The starting design is a 69-residue minibinder modelled against a bacterial putative pterin-4-alpha-carbinolamine dehydratase. Its first strand pairs with a strand of the target, and its first helix lies across the neighbouring side chains.

Target sequence: MASELAQKECIPCKGGVPPLKGKELSILLEKLGNGWKVIDEHHLEKEYTFPNFRQALDFTIRAGELAEAQFHHPDIYLAWGKVKLTIWTHKINGLTESDFVWAAKADQEREKL

Starting design: GPRIAIIARFPDPDDEDAPMYIIVASRRNGRLNIHAYRFRRRGRPLEPVRLEEVPLDDEALEWFEEYLR

Predicted starting complex, target first:
Amino acid sequence: MASELAQKECIPCKGGVPPLKGKELSILLEKLGNGWKVIDEHHLEKEYTFPNFRQALDFTIRAGELAEAQFHHPDIYLAWGKVKLTIWTHKINGLTESDFVWAAKADQEREKL
Amino acid sequence: GPRIAIIARFPDPDDEDAPMYIIVASRRNGRLNIHAYRFRRRGRPLEPVRLEEVPLDDEALEWFEEYLR
């Protein structure tokens, strides 16, 4: 389920389409799983925990590289032993499938550490 | 010892020329101290900016308050 999302690529949003809501979000969130939350039907959020600052920083770098590779960027909150990622599609001010694809890829990056 | 928290924020990630912001917070003597920097993807080093120029929302401030408690 989550691995199927991670195998896709983030697609640029052209705008002019409504953001995902309701059952569409619930279905994708269930596919994604792994502790991600949908906030206000607007963005995805997950906080990762690490034993120290160095490992949190290493993951932050991987999240940044993923954002550049997919040209789809989260906000990144970095503190000692913690990284929080929030992501949404800015062009429509809400969620698209690409946000879920990105989140699934981020989880795979976490697993590689 | 004092702790720090950092937020990297992209106000318009679809625009290659739009800036990114790095917001660094710490707490000393009960006070939340925040410094911000602007970075553009192409070329310019990080430059300090005034907080009024930074897209800080209540969620970011609540994160700093919670973590740097």
């Amino acid at each position: 389920m989550a691995s199927e999302l991670a195998q896709k690529e983030c697609i640029p949003c052209k705008g002019g389409v409504p953001p995902l809501k309701g059952k569409e979000l619930s279905i994708l969130l269930e596919k994604l799983g792994n502790g991600w939350k949908v906030i206000d039907e607007h963005h995805l959020e997950k906080e990762y925990t690490f034993p120290n600052f160095r490992q949190a920083l290493d993951f932050t770098i991987r999240a940044g590289e993923l954002a550049e590779a997919q040209f789809h960027h989260p906000d990144i909150y970095l503190a000692w032993g913690k990284v929080k990622l929030t992501i949404w599609t800015h062009k429509i001010n809400g969620l698209t499938e690409s946000d879920f694809v990105w989140a699934a890829k981020a989880d795979q990056e976490r697993e590689k550490l | 010892g004092p702790r720090i928290a950092i937020i990297a924020r992209f106000p318009d990630p679809d625009d290659e020329d739009a800036p990114m912001y790095i917001i660094v917070a710490s707490r000393r003597n009960g006070r939340l101290n925040i410094h911000a920097y602007r970075f553009r993807r192409r070329g310019r080093p990080l430059e300090p900016v005034r907080l009024e120029e930074v897209p800080l929302d209540d969620e970011a401030l609540e994160w700093f308050e919670e973590y740097l408690r």

Every structure, gain, loss and neutral effect described here is computed rather than measured.

Binder Ile6 and Ala8 form backbone hydrogen bonds with target Leu78 and Ile76, respectively. Binder Ile7 rests on target Tyr77, while Arg9 hydrogen-bonds to that tyrosine and forms a salt bridge with target Asp75. On the binder's helix, Glu59 pairs with target Lys84, Trp63 covers target Glu47, Tyr77 and Lys84, and Tyr67 meets target Ala79, Trp80 and Lys82. In the binder's loops, Phe10, Pro13 and Arg41 gather around target His73, with Arg41 also pairing with target Glu68. Below, residues belong to the binder unless assigned to the target.

## Mutant 1

Arg9His/Pro13Leu/Trp63Met is predicted to reduce binding sharply relative to the parent, the best design so far. No reliable bound structure emerges. Histidine is shorter than arginine and mostly neutral, so it probably forfeits the salt bridge to target Asp75, while methionine removes a broad ring from target Tyr77. The individual effects are unresolved.

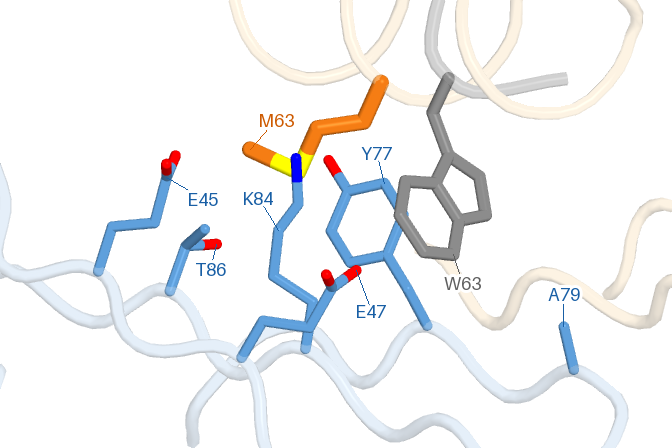
Trp63Met overlaid on the parent's pose, with the old side chain gray, the new one orange, and target residues including Glu47, Tyr77 and Lys84 blue. Each close-up shows one of several predicted models, with close polar atoms joined by dashes; the text follows the consensus of the predictions, so the two can differ.

## Mutant 2

Against the parent, Ile6Trp/Glu59Tyr/Trp63Leu is predicted to leave a much poorer binder, which cannot be placed with confidence. Tyrosine lacks the charge that pairs with target Lys84, leucine offers target Tyr77 less surface, and tryptophan may crowd the strand pairing at target Leu78. Any of these could contribute.

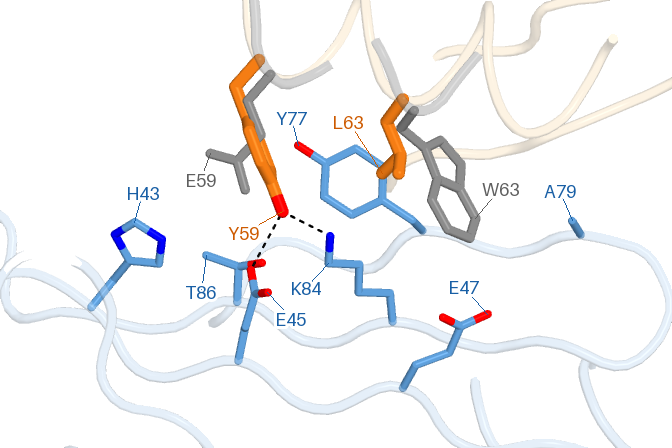
Glu59Tyr and Trp63Leu with target Glu45, Glu47, Tyr77 and Lys84.

## Mutant 3

Should the binder carry Ile6Tyr/Tyr67Arg, its affinity is expected to hold about steady, and the parent is retained. Tyr6 keeps the backbone bond to target Leu78 and reaches target Phe53. Arg67 gains a salt bridge with target Glu47, but loses contact with target Trp80 and sits near the positive charge of target Lys82. Gains and losses plausibly cancel.

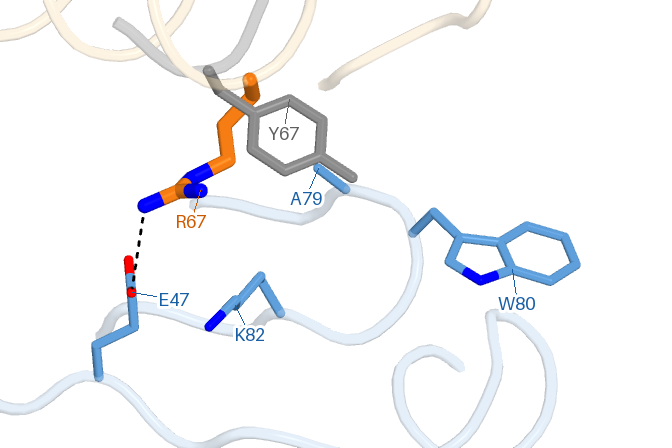
Tyr67Arg with target Glu47, Ala79, Trp80 and Lys82.

## Mutant 4

Ala18Tyr/Trp63Phe/Tyr67His registers as a large predicted improvement and becomes the parent. Where Ala18 has no stable contact, Tyr18 lies against target Phe71 and His73, rings well suited to an aromatic partner. Phe63 stays on target Tyr77 but exchanges the charged target Glu47 and Lys84 for target Leu78 and Ala79, a likely better match for a nonpolar ring.

His67 keeps target Ala79 and Lys82 but releases target Trp80. Elsewhere, Ile4 meets target Phe53, Glu59 settles against target Tyr77, and Phe10 loses a backbone hydrogen bond to target Asp75. No single mutation can be credited with the gain.

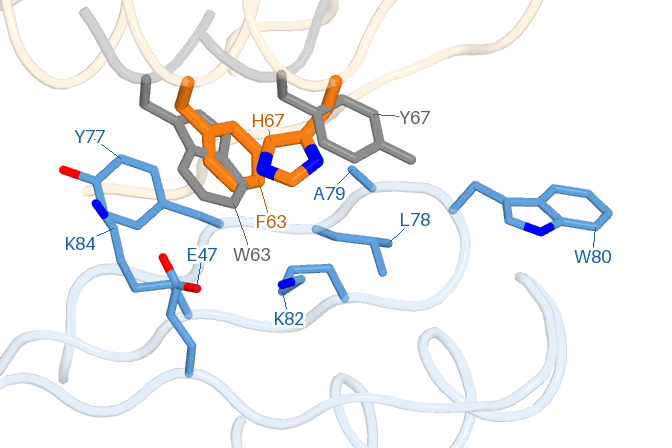
Trp63Phe and Tyr67His with target Tyr77, Leu78, Ala79, Trp80 and Lys82.

## Mutant 5

The computed effect of Ile6Trp/Pro13Gln is to weaken binding greatly, leaving no dependable model of the complex. In the parent, Ile6 touches target Leu78 and Pro13 touches target His90. Tryptophan may fit the strand poorly, although tyrosine is accommodated there in mutant 3, or replacing proline may loosen the loop.

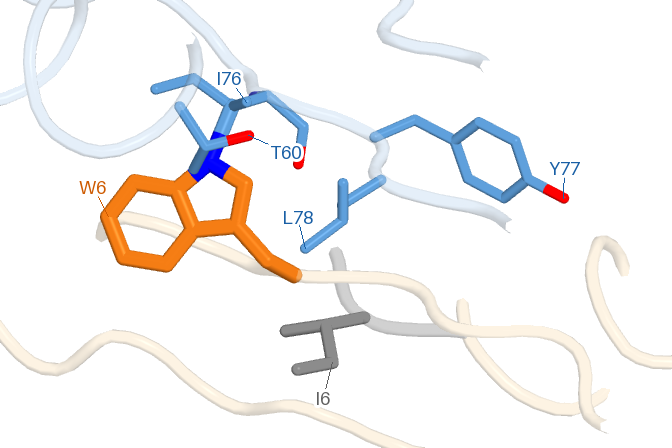
Ile6Trp with target Thr60, Ile76, Tyr77 and Leu78.

## Mutant 6

Phe10Gln/Tyr18Leu/Glu59Tyr is predicted to make a poorer binder than the parent. Gln10 only grazes target His73, Leu18 loses hold of target Phe71 and His73, and Tyr59 keeps neither target Tyr77 nor Lys84. The binder shifts, and the salt bridge from Arg41 to target Glu68 breaks. The loss of both aromatic packing and charge pairing probably contributes.

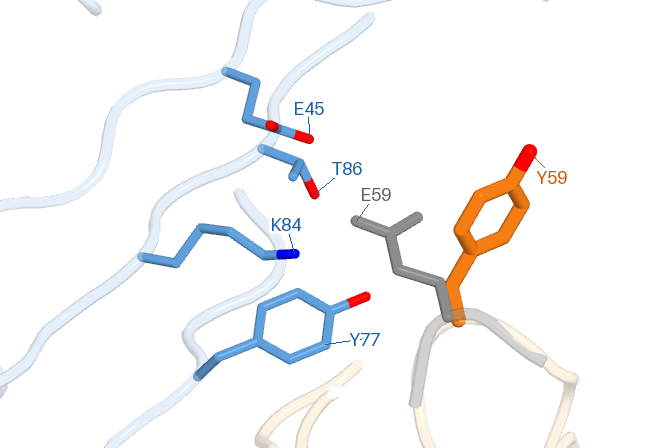
Glu59Tyr with target Glu45, Tyr77, Lys84 and Thr86.

## Mutant 7

With Glu59Ala alone, affinity is expected to fall. Alanine gives up the salt bridge to target Lys84 and scarcely reaches target Tyr77, and Ile4 leaves target Phe53. The glutamate therefore appears useful on balance, even though it lies near the like charge of target Glu45.

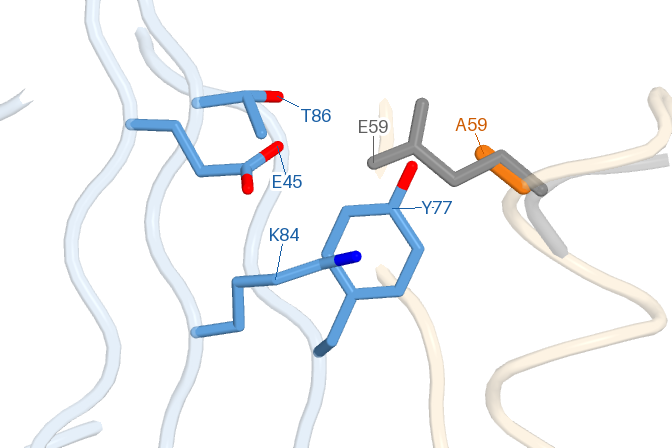
Glu59Ala with target Glu45, Tyr77, Lys84 and Thr86.

## Mutant 8

Arg3Val/Glu59Asp marks a steep predicted regression from the parent, and its placement on the target is uncertain. In the parent, Arg3 lies against target Trp80, which valine may be too short to reach. Aspartate preserves the charge at position 59 but has one methylene less with which to approach target Lys84. This pair alone cannot distinguish the two explanations.

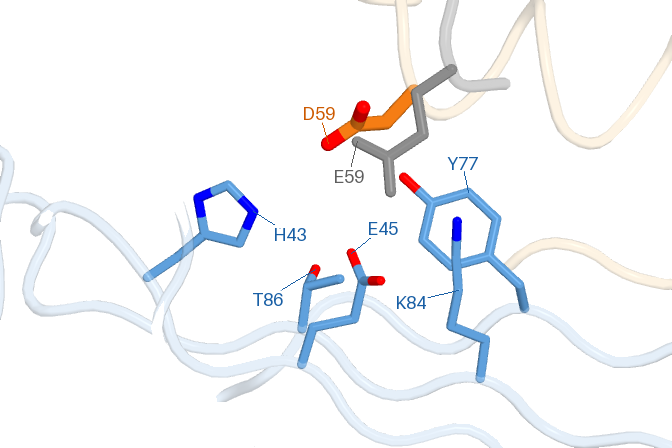
Glu59Asp with target His43, Glu45, Tyr77 and Lys84.

## Mutant 9

Relative to the parent, Arg3Met/His67Tyr reduces modelled binding. Met3 still meets target Trp80, and Tyr67 keeps target Ala79 and Lys82 while adding a hydrogen bond to target Glu47. Only the contact between Ile4 and target Phe53 disappears, so the contacts do not clearly explain the decline.

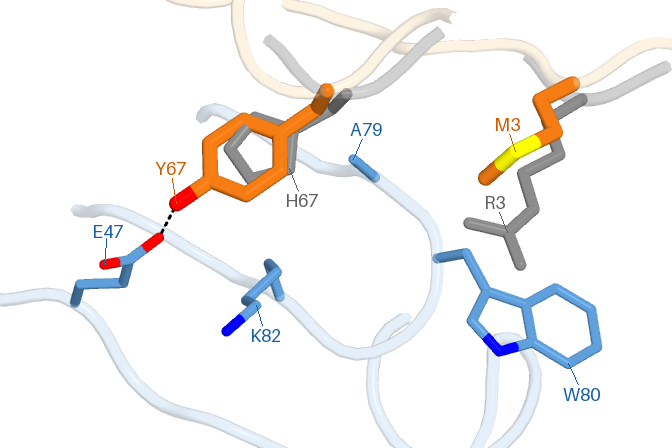
Arg3Met and His67Tyr with target Glu47, Ala79, Trp80 and Lys82.

## Mutant 10

Arg3Val by itself is predicted to leave a far weaker binder, with no trustworthy bound arrangement. Arginine can lay its long chain and positive head against target Trp80, and short, branched valine probably cannot substitute. Methionine's retention of that contact fits a need for length. Arg3Val could also account for mutant 8, leaving the effect of Glu59Asp unknown.

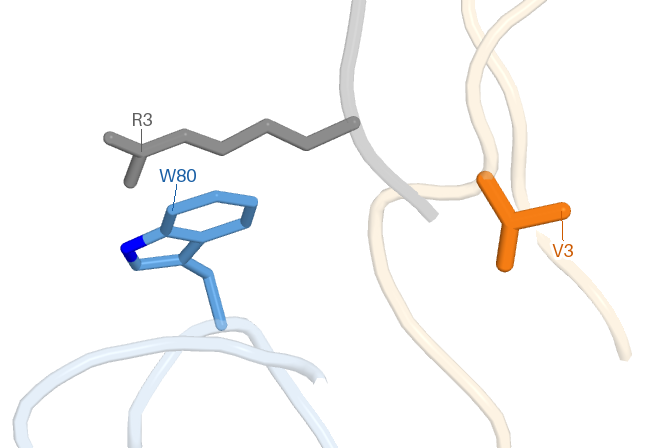
Arg3Val overlaid on the parent's pose, with target Trp80.

## Mutant 11

Should the binder carry Phe63Ala, its computed affinity drops steeply. The complex is no longer modelled with confidence. A methyl group cannot span target Tyr77, Leu78 and Ala79 as the phenyl ring does, which suggests that this hydrophobic patch anchors the binder's helix.

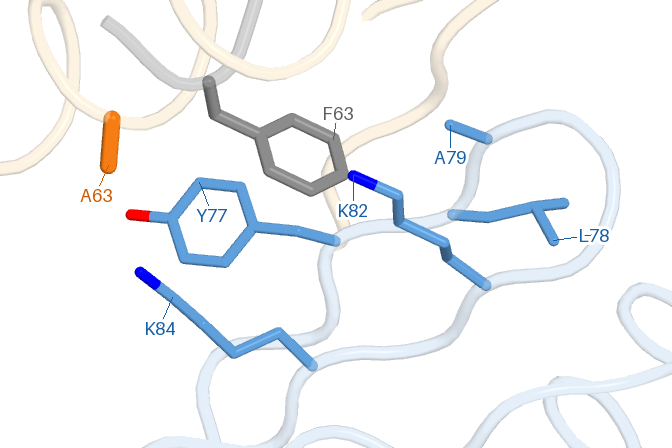
Phe63Ala with target Tyr77, Leu78, Ala79, Lys82 and Lys84.

## Mutant 12

Tyr18Phe/Glu59Phe amounts to a large predicted step back from the parent. Phe18 lacks only a hydroxyl, yet has no lasting contact with target Phe71 or His73. Phe59 merely brushes target Tyr77 and Lys84 and cannot form a salt bridge. Phe63 gains contact with target Lys84, while Ile4 loses target Phe53. A ring alone may be insufficient at position 18, but the second mutation clouds that inference.

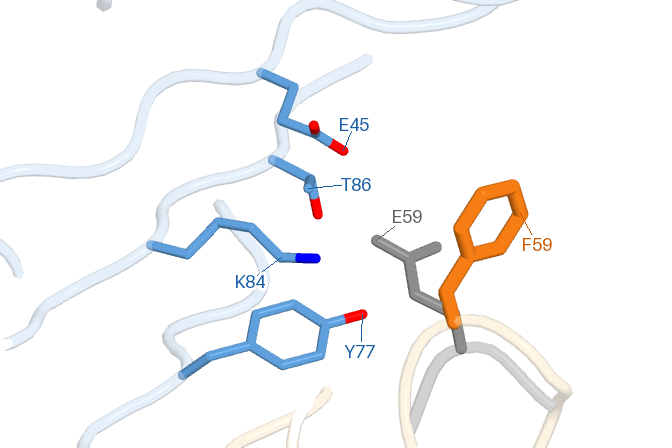
Glu59Phe with target Glu45, Tyr77, Lys84 and Thr86.

## Mutant 13

What Ala8Leu does to predicted binding is improve it, and this mutant becomes the parent. Leu8 preserves the backbone hydrogen bond with target Ile76 and adds side-chain packing against the same residue. The gain plausibly comes from burying more hydrophobic surface beside the paired strands. Ile4 loses target Phe53 here too, so that contact appears dispensable.

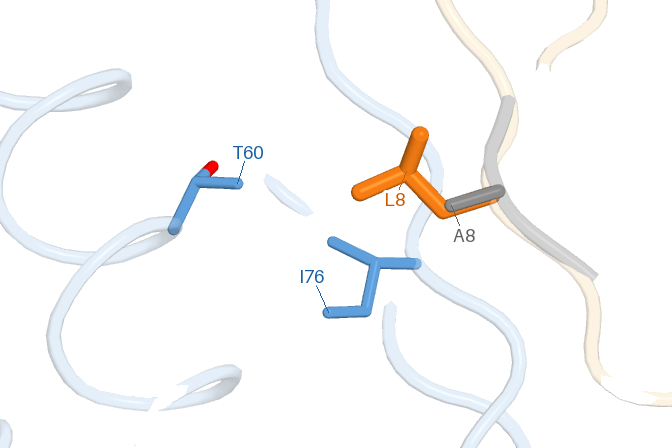
Ala8Leu with target Thr60 and Ile76.

## Mutant 14

Against the new parent, Ile6Met/Arg9Asp/Arg41Glu is predicted to give a much poorer binder, with no well-defined position on the target. Both arginines form salt bridges in the parent, Arg9 with target Asp75 and Arg41 with target Glu68. Reversing their charges would set acid against acid at both sites. Repulsion is a likely cause, although the share of Ile6Met is unknown.

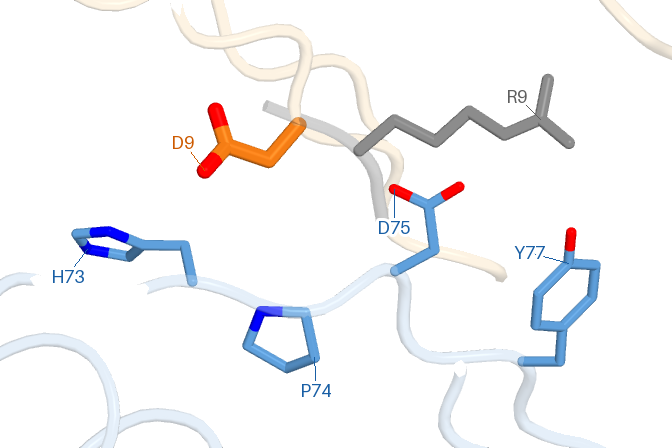
Arg9Asp overlaid on the parent's pose, with target His73, Pro74, Asp75 and Tyr77.

## Mutant 15

With Pro2Arg/His67Asn, affinity is expected to rise, and both mutations are carried forward. Asn67 maintains contact with target Ala79 and Lys82 and adds a hydrogen bond to the lysine, for which its neutral amide is a suitable acceptor. Position 2 has no stable target contact before or after. The new bond offers the visible explanation, but an indirect contribution from Arg2 cannot be excluded.

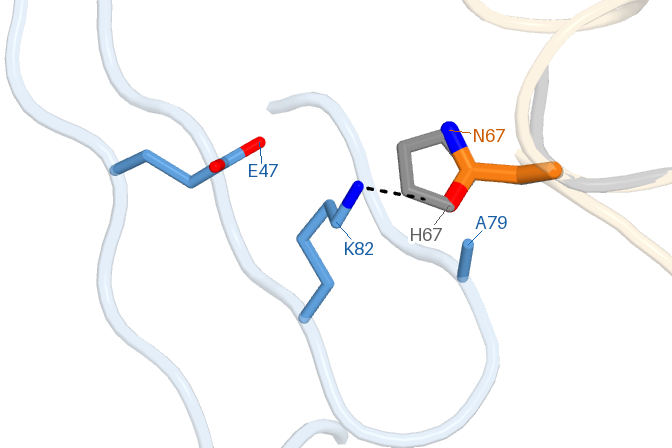
His67Asn with target Glu47, Ala79 and Lys82.

## Mutant 16

Glu62Ala registers essentially no change in predicted binding, and the parent stays. Neither side chain engages the target consistently. Although it neighbours Phe63 in the helix, this position seems to contribute little to the interface.

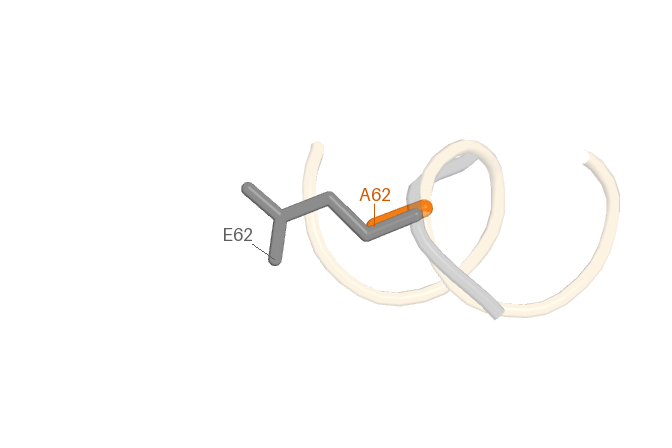
Glu62Ala, with no target residue near enough to be drawn.

## Mutant 17

Asp12Glu/Glu47Ala/Glu59Ala lowers computed binding relative to the parent. Binder positions 12 and 47 make no persistent target contact in either form. Ala59 again loses the salt bridge to target Lys84 and most of the contact with target Tyr77, while Phe10 regains its backbone bond to target Asp75. The agreement with mutant 7 points to Glu59Ala as the probable cause.

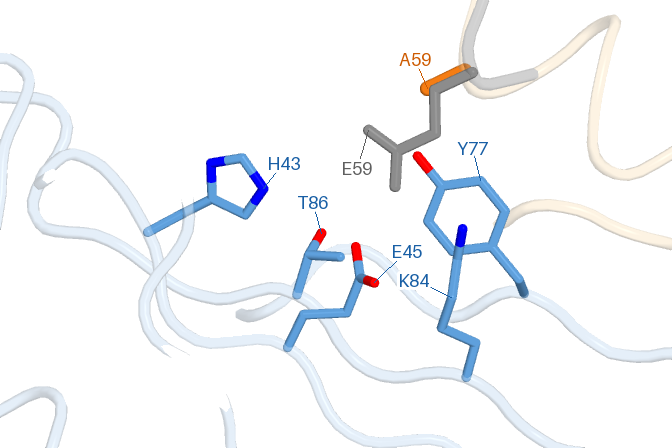
Glu59Ala with target His43, Glu45, Tyr77 and Lys84.

## Final design and target preferences

The best design overall is mutant 15, which carries Pro2Arg/Ala8Leu/Ala18Tyr/Trp63Phe/Tyr67Asn relative to the start. It is predicted to bind far better than the starting design, and its interface is modelled with confidence.

Final design: GRRIAIILRFPDPDDEDYPMYIIVASRRNGRLNIHAYRFRRRGRPLEPVRLEEVPLDDEALEFFEENLR

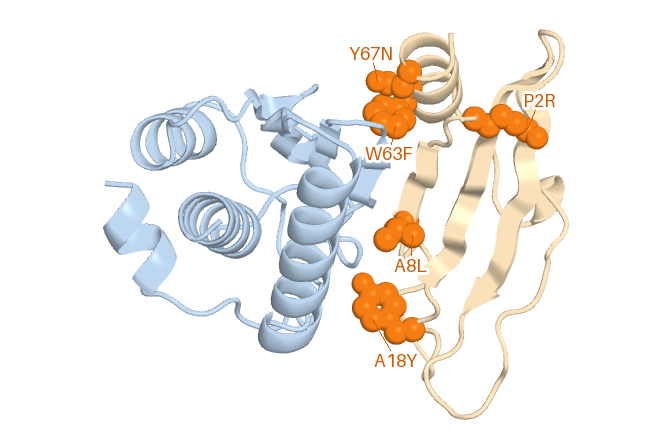
The final complex, with the target pale blue, the binder pale orange, and side chains that differ from the start as orange spheres.

The predictions favor a binder strand that pairs with target Ile76 and Leu78 and supports those backbone bonds with hydrophobic side chains at positions 6 to 8, notably leucine at 8. On the helix, they favor phenylalanine at 63 over target Tyr77, Leu78 and Ala79 and, less certainly, a compact hydrogen-bonding residue such as asparagine at 67 beside target Lys82. In the loops, the preferred arrangement places Arg3 against target Trp80, Phe10 and Tyr18 around target His73, and Pro13 on target His90.

Complementary charges complete the modelled interface: Arg9 with target Asp75, Arg41 with target Glu68, Glu59 with target Lys84, and Asp14 with target Lys91. The clearest changes to avoid, each tested alone, are valine at 3 and alanine at 59 or 63. The predictions also disfavor acids at 9 and 41, tryptophan at 6, aromatic residues at 59, and leucine or phenylalanine at 18, though that evidence comes only from combined mutations.